Nanobody edits at the surface of UPF0346 protein PEPE_1063

The surface this nanobody covers on UPF0346 protein PEPE_1063 is made of two stretches where a helix runs into a loop. Together they present charged, polar and hydrophobic side chains, along with exposed backbone.

Target sequence: MKKSFFEYLMTQRNPQPNNEVEEFANQAFFDQVFPKQSRDFDEISKYLELNAGYLQSMSIFDSAWQRYLESEQF

Starting nanobody: QVQLVESGGGMVQPGGSLRLSCAASGFTFSRFGMHWVRRAPGKGPEWVSTISRSGTIISYADSVEGRFTISRDNAKNTLYLQMNSLKPEDTALYYCAKKDFTYLGLPQFYWGQGTQVTVSS

Folding the sequences together gives this model.
């Protein structure tokens, strides 16, 4: 459907995270300035590159994005 | 403890060049976008330039574009500003800065002590 990436990412939160994407989701939840309405890979990628010191690696974002794309096929 | 220590300032004639450095410690430098900000005498802070954590996204204020070059060396935890074709209006205290979040999730900037750049005849 028409979820933003942030909306998708919040479904991946887990109090006991089992993977890096769930950890990313937990950390992004507290980021008050995340571009929460965006569906644009380049916009979100630039935001994270500039602002997201909580993200260990951009490869985690790439993984989360791939899961988002797969979820949007329904 | 976050520490940002600027160096490389000095006096230079118009048209001259200087290279500023900022030594970072107390945080994982390679995860953070970094910024240069300057404060001219009697004025508020002016954003100069920004570089992303990987160095692939760079931007400049219109007043310095084409003359200044921001760069970083993540292996040395160091941020740089190469300043060419300096003008008297570039005279200012130059700070390096990082953005982080408060525990409430709002952005906050951390600054060094600054390094003075003076451009005069």
């Amino acid at each position: 459907m028409k979820k933003s990436f942030f909306e998708y990412l919040m479904t991946q939160r887990n109090p006991q995270p089992n993977n890096e994407v769930e950890e990313f989701a937990n950390q992004a939840f507290f980021d008050q300035v995340f571009p929460k309405q965006s569906r644009d890979f380049d916009e979100i990628s630039k935001y994270l590159e500039l602002n997201a010191g909580y993200l260990q690696s951009m490869s985690i974002f790439d993984s989360a994005w791939q899961r988002y794309l797969e979820s949007e096929q329904f | 403890q976050v520490q940002l220590v600027e160096s490389g300032g000095g006096m230079v004639q118009p048209g001259g060049s200087l290279r500023l450095s900022c030594a970072a410690s107390g945080f994982t430098f390679s995860r953070f976008g970094m910024h240069w900000v300057r404060r001219a005498p009697g004025k508020g802070p002016e954003w100069v330039s920004t570089i992303s954590r990987s160095g692939t996204i760079i931007s400049y204020a219109d007043s310095v574009e084409g003359r200044f070059t921001i760069s970083r060396d993540n292996a040395k935890n160091t941020l740089y500003l190469q300043m060419n074709s300096l003008k008297p209006e570039d005279t200012a205290l130059y700070y390096c800065a990082k953005k982080d979040f408060t525990y409430l999730g709002l952005p906050q900037f951390y600054w060094g002590q600054g390094t003075q750049v003076t451009v005069s005849s």

All structures here are computer models, and every effect on binding is predicted from them rather than measured. Numbering is sequential along each chain, with no antibody scheme.

At the start, the binder's CDR1 lies against target Gly53 and Gln56, CDR2 gathers around target Glu49, and CDR3 reaches target Asp31, Gln32, Val33, Asn51 and Tyr54. Each mutant is made from the best design so far, the incumbent, and compared with it.

Imagine a binder that differs from the start only by G33A. How would its affinity compare? It is predicted to be higher, and the edit is kept. In CDR1, glycine only grazes target Glu49 and Leu50, whereas alanine packs against Leu50. The added methyl probably fills a small hydrophobic gap, although binder Pro107 loses its contact with target Val33.

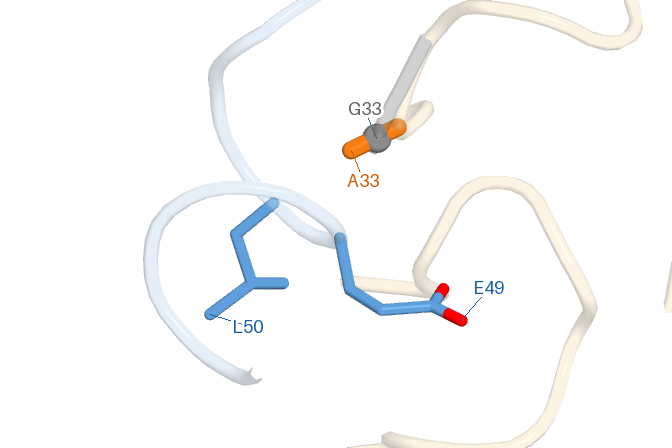
G33A beside target Glu49 and Leu50, with the old side chain gray, the new one orange and target residues blue. In every panel, a dashed line is a polar contact in that particular model; the text follows the consensus of the predictions, so the two can differ.

Is binding lost with R53S? Yes, predicted binding declines sharply. Arg53 in CDR2 rests on target Glu49, shares a backbone hydrogen bond with it, and also bonds to the backbone of target Ala52, Leu55 and Gln56. Serine is presumably too short to span that network, and the mutant cannot be placed reliably on the target.

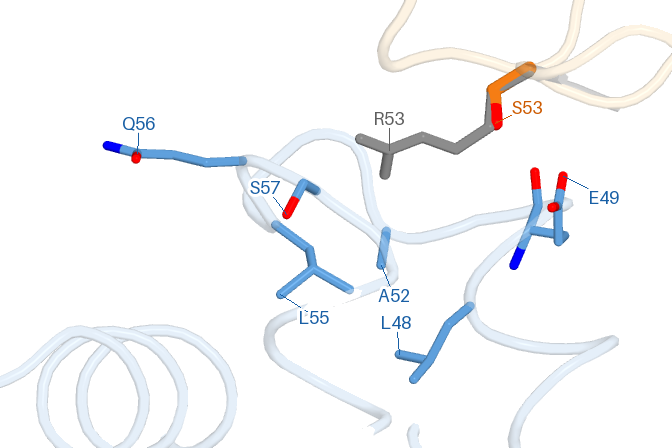
R53S laid onto the incumbent's pose, near target Glu49, Ala52, Leu55 and Gln56.

For the R53P mutant, what is the direction of any change in binding? Steeply downward in the prediction, with no dependable bound arrangement. Proline lacks arginine's hydrogen-bond donors for the target loop, and its ring may also distort CDR2.

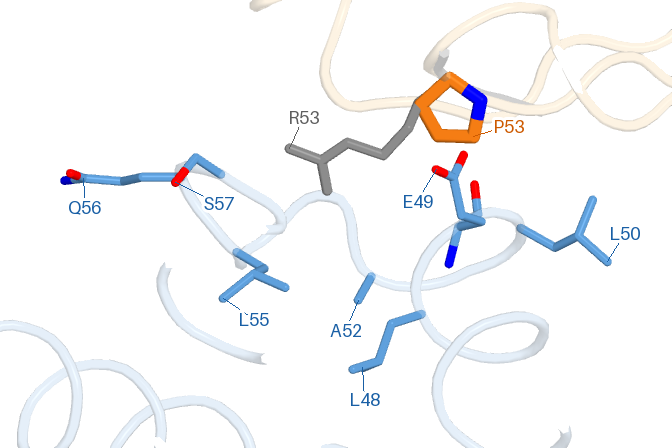
R53P overlaid on the incumbent's pose, with target Glu49, Leu50, Ala52 and Gln56.

In which direction does R53I push binding? Far downward, as modelled, and again the binder's placement is uncertain. Isoleucine offers hydrophobic bulk but no side-chain hydrogen bonds, which suggests that packing alone cannot replace arginine's links to the target backbone.

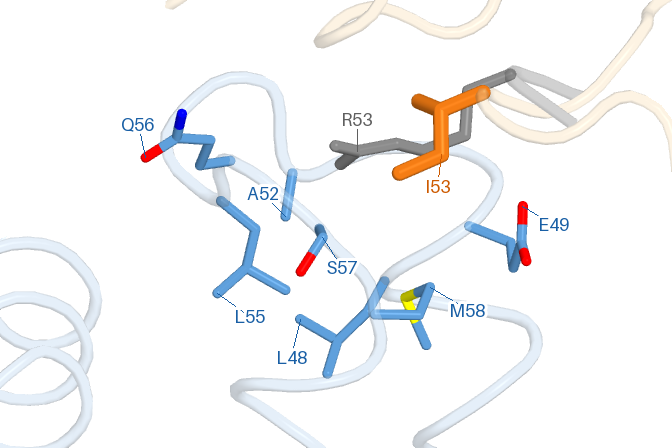
R53I among target Leu48, Glu49, Ala52, Leu55 and Gln56.

Suppose the only change is F101H. How would affinity compare? It is predicted to be much lower. Phe101 in CDR3 packs against target Asp31, Val33 and Tyr54, while the histidine mutant yields no trustworthy complex. A more polar ring may be a poor match for this partly hydrophobic patch.

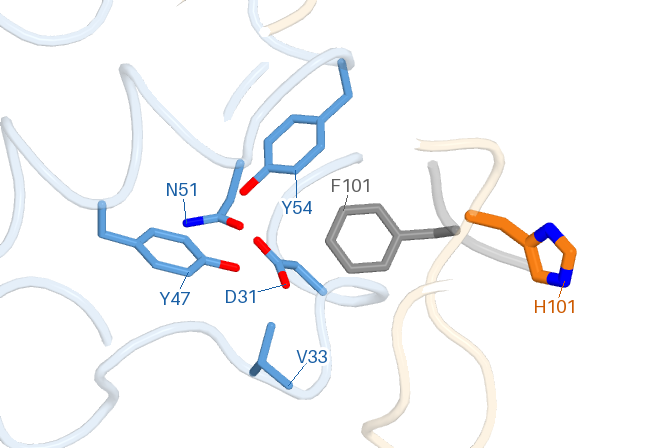
F101H with target Asp31, Val33, Tyr47, Asn51 and Tyr54.

Is binding lost with F32H? Yes, computed binding declines. Histidine in CDR1 still lies against target Gly53, as phenylalanine does, but binder Phe101 loses its contact with target Tyr54. Binder Phe32 may therefore help to position CDR3.

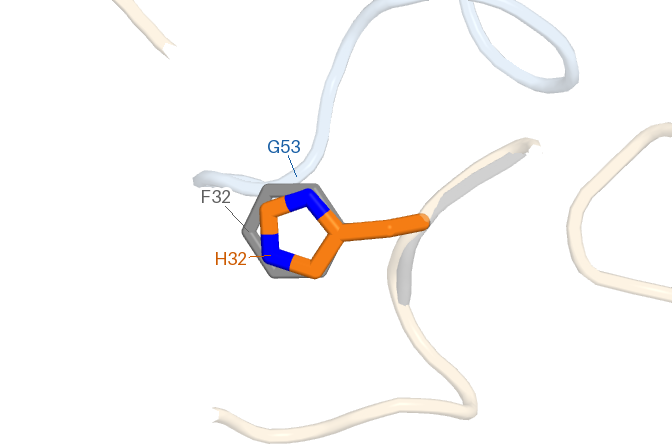
F32H next to target Gly53.

Which way, if any, does binding move for the A33R mutant? Downward, by a large predicted margin. Alanine fits against target Leu50, but with arginine no convincing docked structure emerges. The space that takes a methyl group probably cannot hold a long, charged side chain.

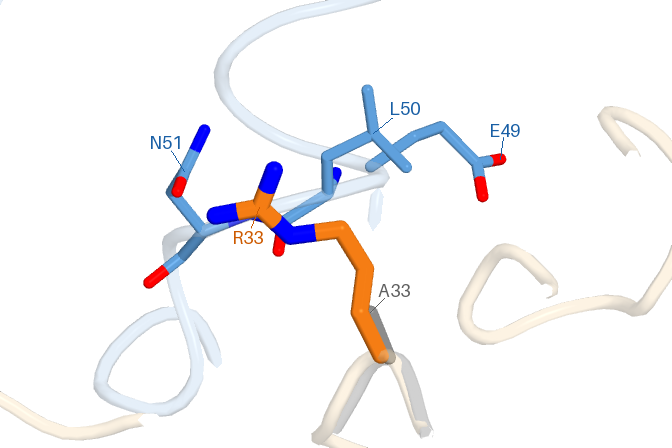
A33R laid onto the incumbent's pose, by target Glu49, Leu50 and Asn51.

In which direction does T56P push binding? Downward, the model predicts. Both threonine and proline at this CDR2 position only brush target Glu49, yet binder Ser52 loses a hydrogen bond to that glutamate. Proline's constrained backbone may reshape the turn that presents the serine.

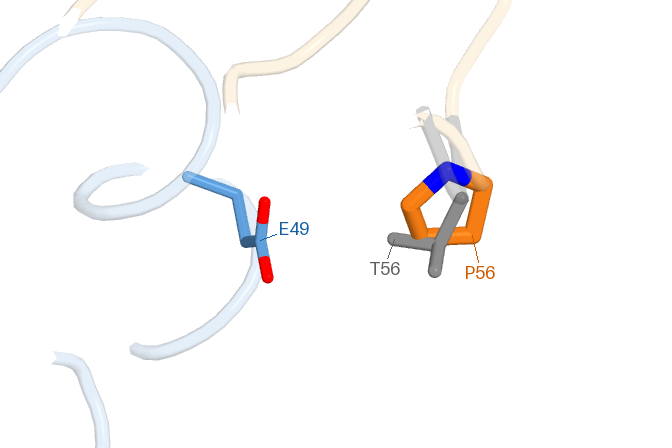
T56P near target Glu49.

Imagine the incumbent with F101L alone. How would its affinity compare? It is predicted to be higher, so this mutant, carrying G33A too, becomes the incumbent. Leucine retains the packing against target Asp31 and Tyr54 and gives up target Val33, which binder Pro107 now touches again. A smaller side chain that is still hydrophobic may let CDR3 settle more comfortably.

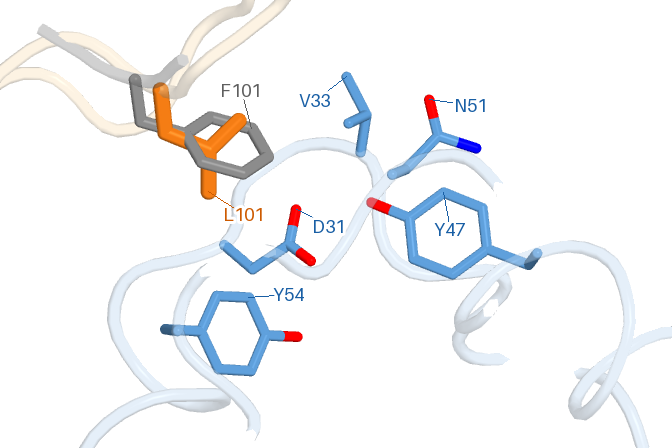
F101L with target Asp31, Val33, Tyr47, Asn51 and Tyr54.

Is binding lost with L101T? Yes, modelled binding falls heavily. Leucine's contacts with target Asp31 and Tyr54 give way to a glancing touch on target Phe30. Binder Gly105 and Leu106 also lose their contacts with target Gln32, and binder Pro107 leaves target Val33. Threonine seems too short and polar to anchor CDR3.

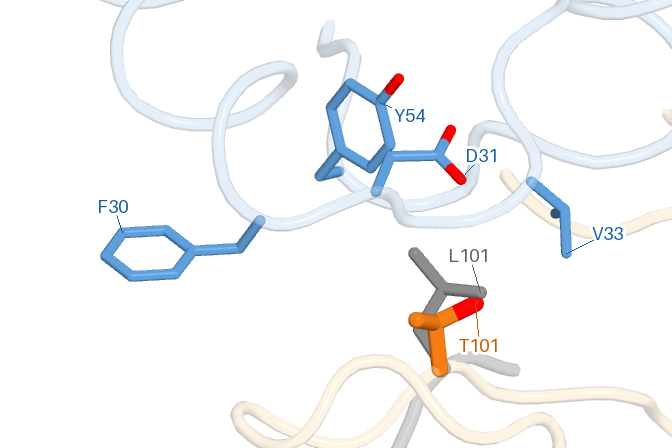
L101T beside target Phe30, Asp31, Val33 and Tyr54.

For the L104G mutant, which way does binding go? Downward: it is predicted to deteriorate greatly. Leucine in CDR3 hardly meets target Gln32, and glycine gains a hydrogen bond to it through its own backbone. However, binder Gly105 loses its backbone bond to Gln32, and binder Leu106 its packing there. Extra flexibility may let the loop slip into a less useful shape.

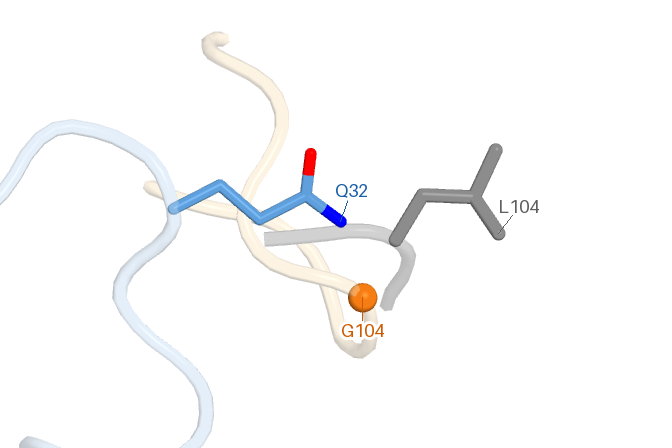
L104G near target Gln32.

In which direction does A33T push binding? Strongly downward, by prediction. Threonine trades alanine's packing on target Leu50 for a hydrogen bond to that residue's backbone, and binder Thr56 gains one to target Glu49. Meanwhile binder Arg53 loses its backbone bond with Glu49, and binder Leu101 leaves target Asp31 and Tyr54. The branched side chain probably wedges the binder out of position, at a cost the new bonds cannot repay.

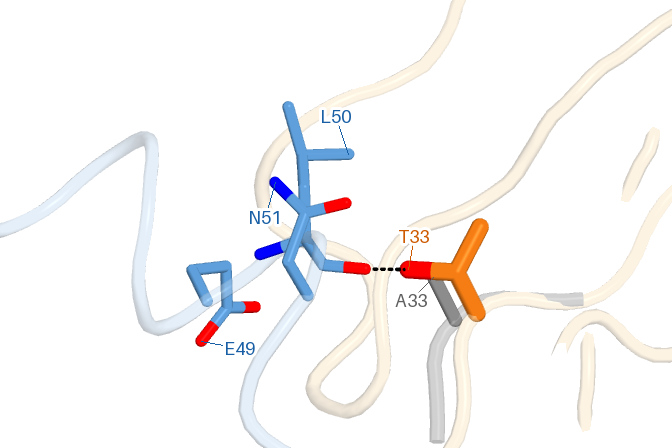
A33T with target Glu49, Leu50 and Asn51.

Picture a version differing only by T50F. How would its affinity compare? It is expected to be far lower. Thr50 in CDR2 sits just within reach of target Leu50, and the phenylalanine mutant has no reliable placement. Although leucine is a natural partner for a hydrophobic ring, there may be no room for one here.

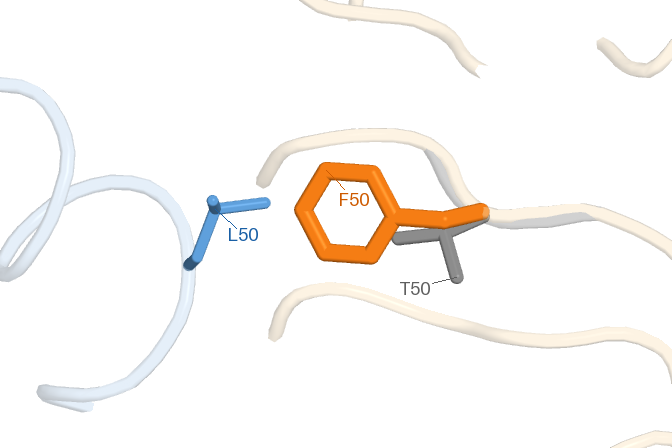
T50F overlaid on the incumbent's pose, beside target Leu50.

Is binding lost with T102N? No, the prediction is a gain, and the edit joins G33A and F101L in the incumbent. Neither threonine nor asparagine at this CDR3 position makes a lasting contact with the target, so the contacts do not explain the improvement.

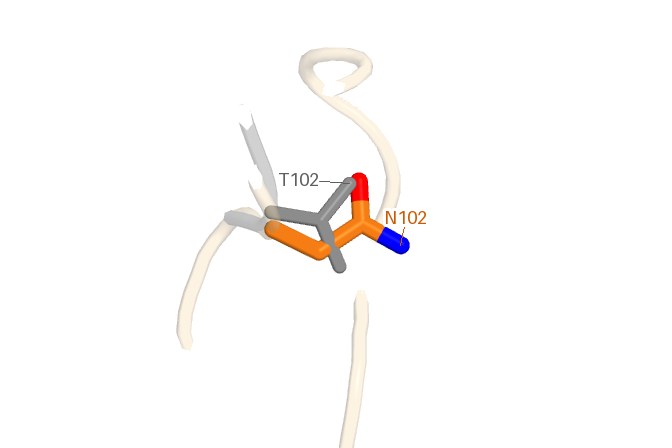
T102N, with no target residue close enough to draw.

What is the direction of any change for the R53F mutant? Downward: computed binding deteriorates severely, and no well-defined complex results. Phenylalanine is large, but its ring cannot reproduce arginine's hydrogen bonds to the target backbone. Taken with serine, proline and isoleucine, it points to a need for both reach and donor groups.

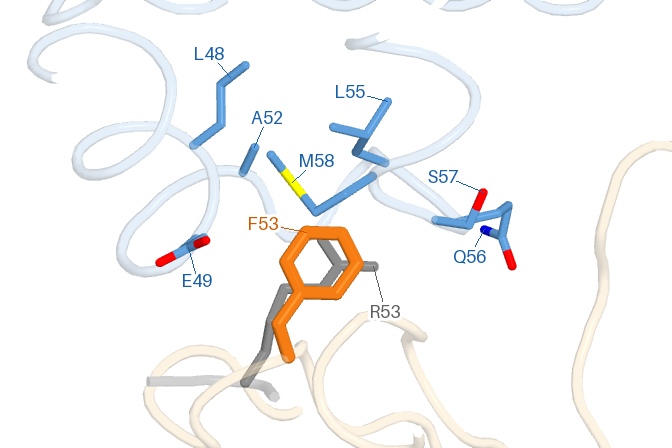
R53F among target Glu49, Ala52, Leu55, Gln56 and Met58.

In which direction does L104Y push binding? Nowhere; predicted binding stays about level, and the incumbent stands. Tyrosine, like leucine, only skims target Gln32. The position appears to accept another bulky residue much more readily than flexible glycine.

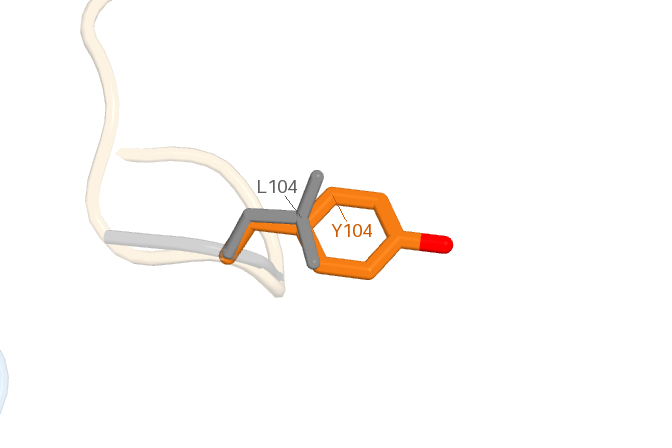
L104Y, shown without any target residue.

Imagine changing only G105N. How would affinity compare? It is predicted to be much lower. Gly105 in CDR3 pairs backbone to backbone with target Gln32. Asparagine packs against target Phe30 and Gln32, and both its backbone and that of binder Leu104 bond to Gln32, but the original pairing is gone and binder Leu101 loses target Tyr54. Making room for a side chain probably shifts the loop.

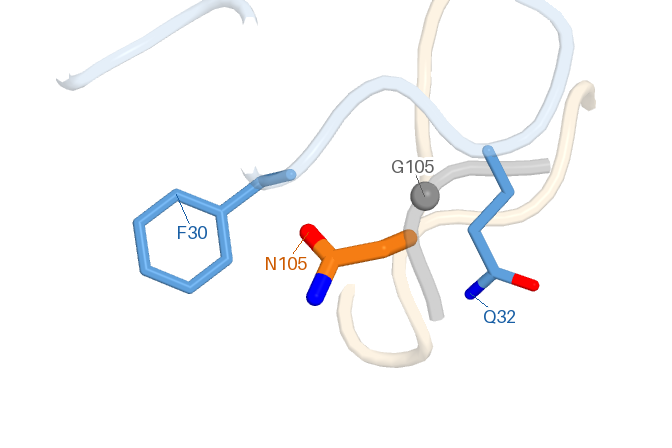
G105N beside target Phe30 and Gln32.

Is binding lost with R31N? No, it is roughly preserved in the prediction, though the edit is not kept. Arg31 in CDR1 lies against target Gly53 and Gln56. Asparagine keeps the Gly53 contact and adds a hydrogen bond to its backbone, while binder Arg53 loses its bond to target Gln56. The gains and losses may cancel.

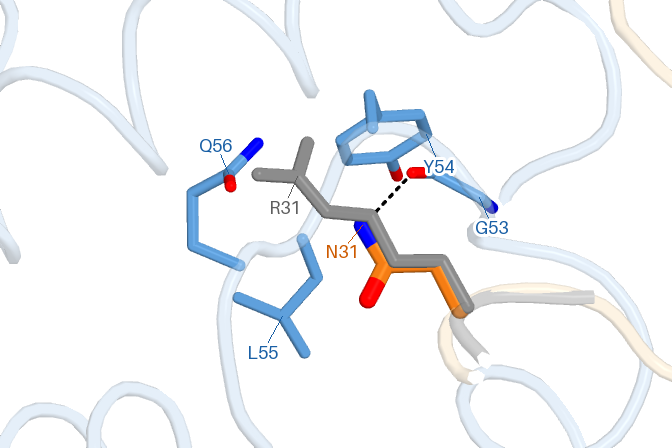
R31N with target Gly53, Tyr54, Leu55 and Gln56.

The best design overall carries G33A, F101L and T102N. It is predicted to bind far better than the start, and its interface is modelled with confidence.

Final nanobody: QVQLVESGGGMVQPGGSLRLSCAASGFTFSRFAMHWVRRAPGKGPEWVSTISRSGTIISYADSVEGRFTISRDNAKNTLYLQMNSLKPEDTALYYCAKKDLNYLGLPQFYWGQGTQVTVSS

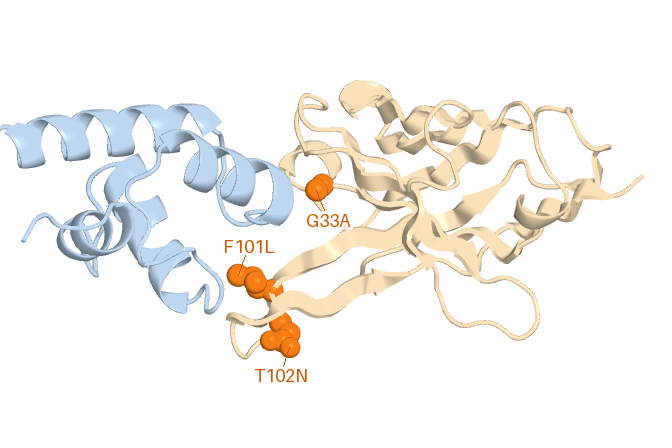
The whole final complex, with the target pale blue, the binder pale orange and the side chains that differ from the start as orange spheres.

Against this target, the predictions favor a CDR2 that holds target Glu49 and the loop after it. Binder Arg53 supplies the long, hydrogen-bonding side chain that no tested substitute replaces, while binder Ser52 and Ser54 bond to Glu49 and binder Ile57 packs against target Lys46 and Glu49. In CDR1, they favor a small alanine at position 33 against target Leu50, and phenylalanine over histidine at 32.

In CDR3, they favor a hydrophobic residue at 101, with leucine the best tested against target Asp31 and Tyr54, and glycine at 105 for backbone pairing with target Gln32. Binder Lys99, Leu106 and Pro107 meet target Asn51, Gln32 and Val33 respectively, and asparagine at 102 helps for reasons that remain unclear. Binder position 31 tolerates asparagine, and 104 tolerates tyrosine.

The predictions argue against larger side chains at binder positions 33, 50 and 105, polar ones at 101, proline at 56 and glycine at 104. They also caution against accepting a new hydrogen bond when it displaces the packing and backbone pairing already in place.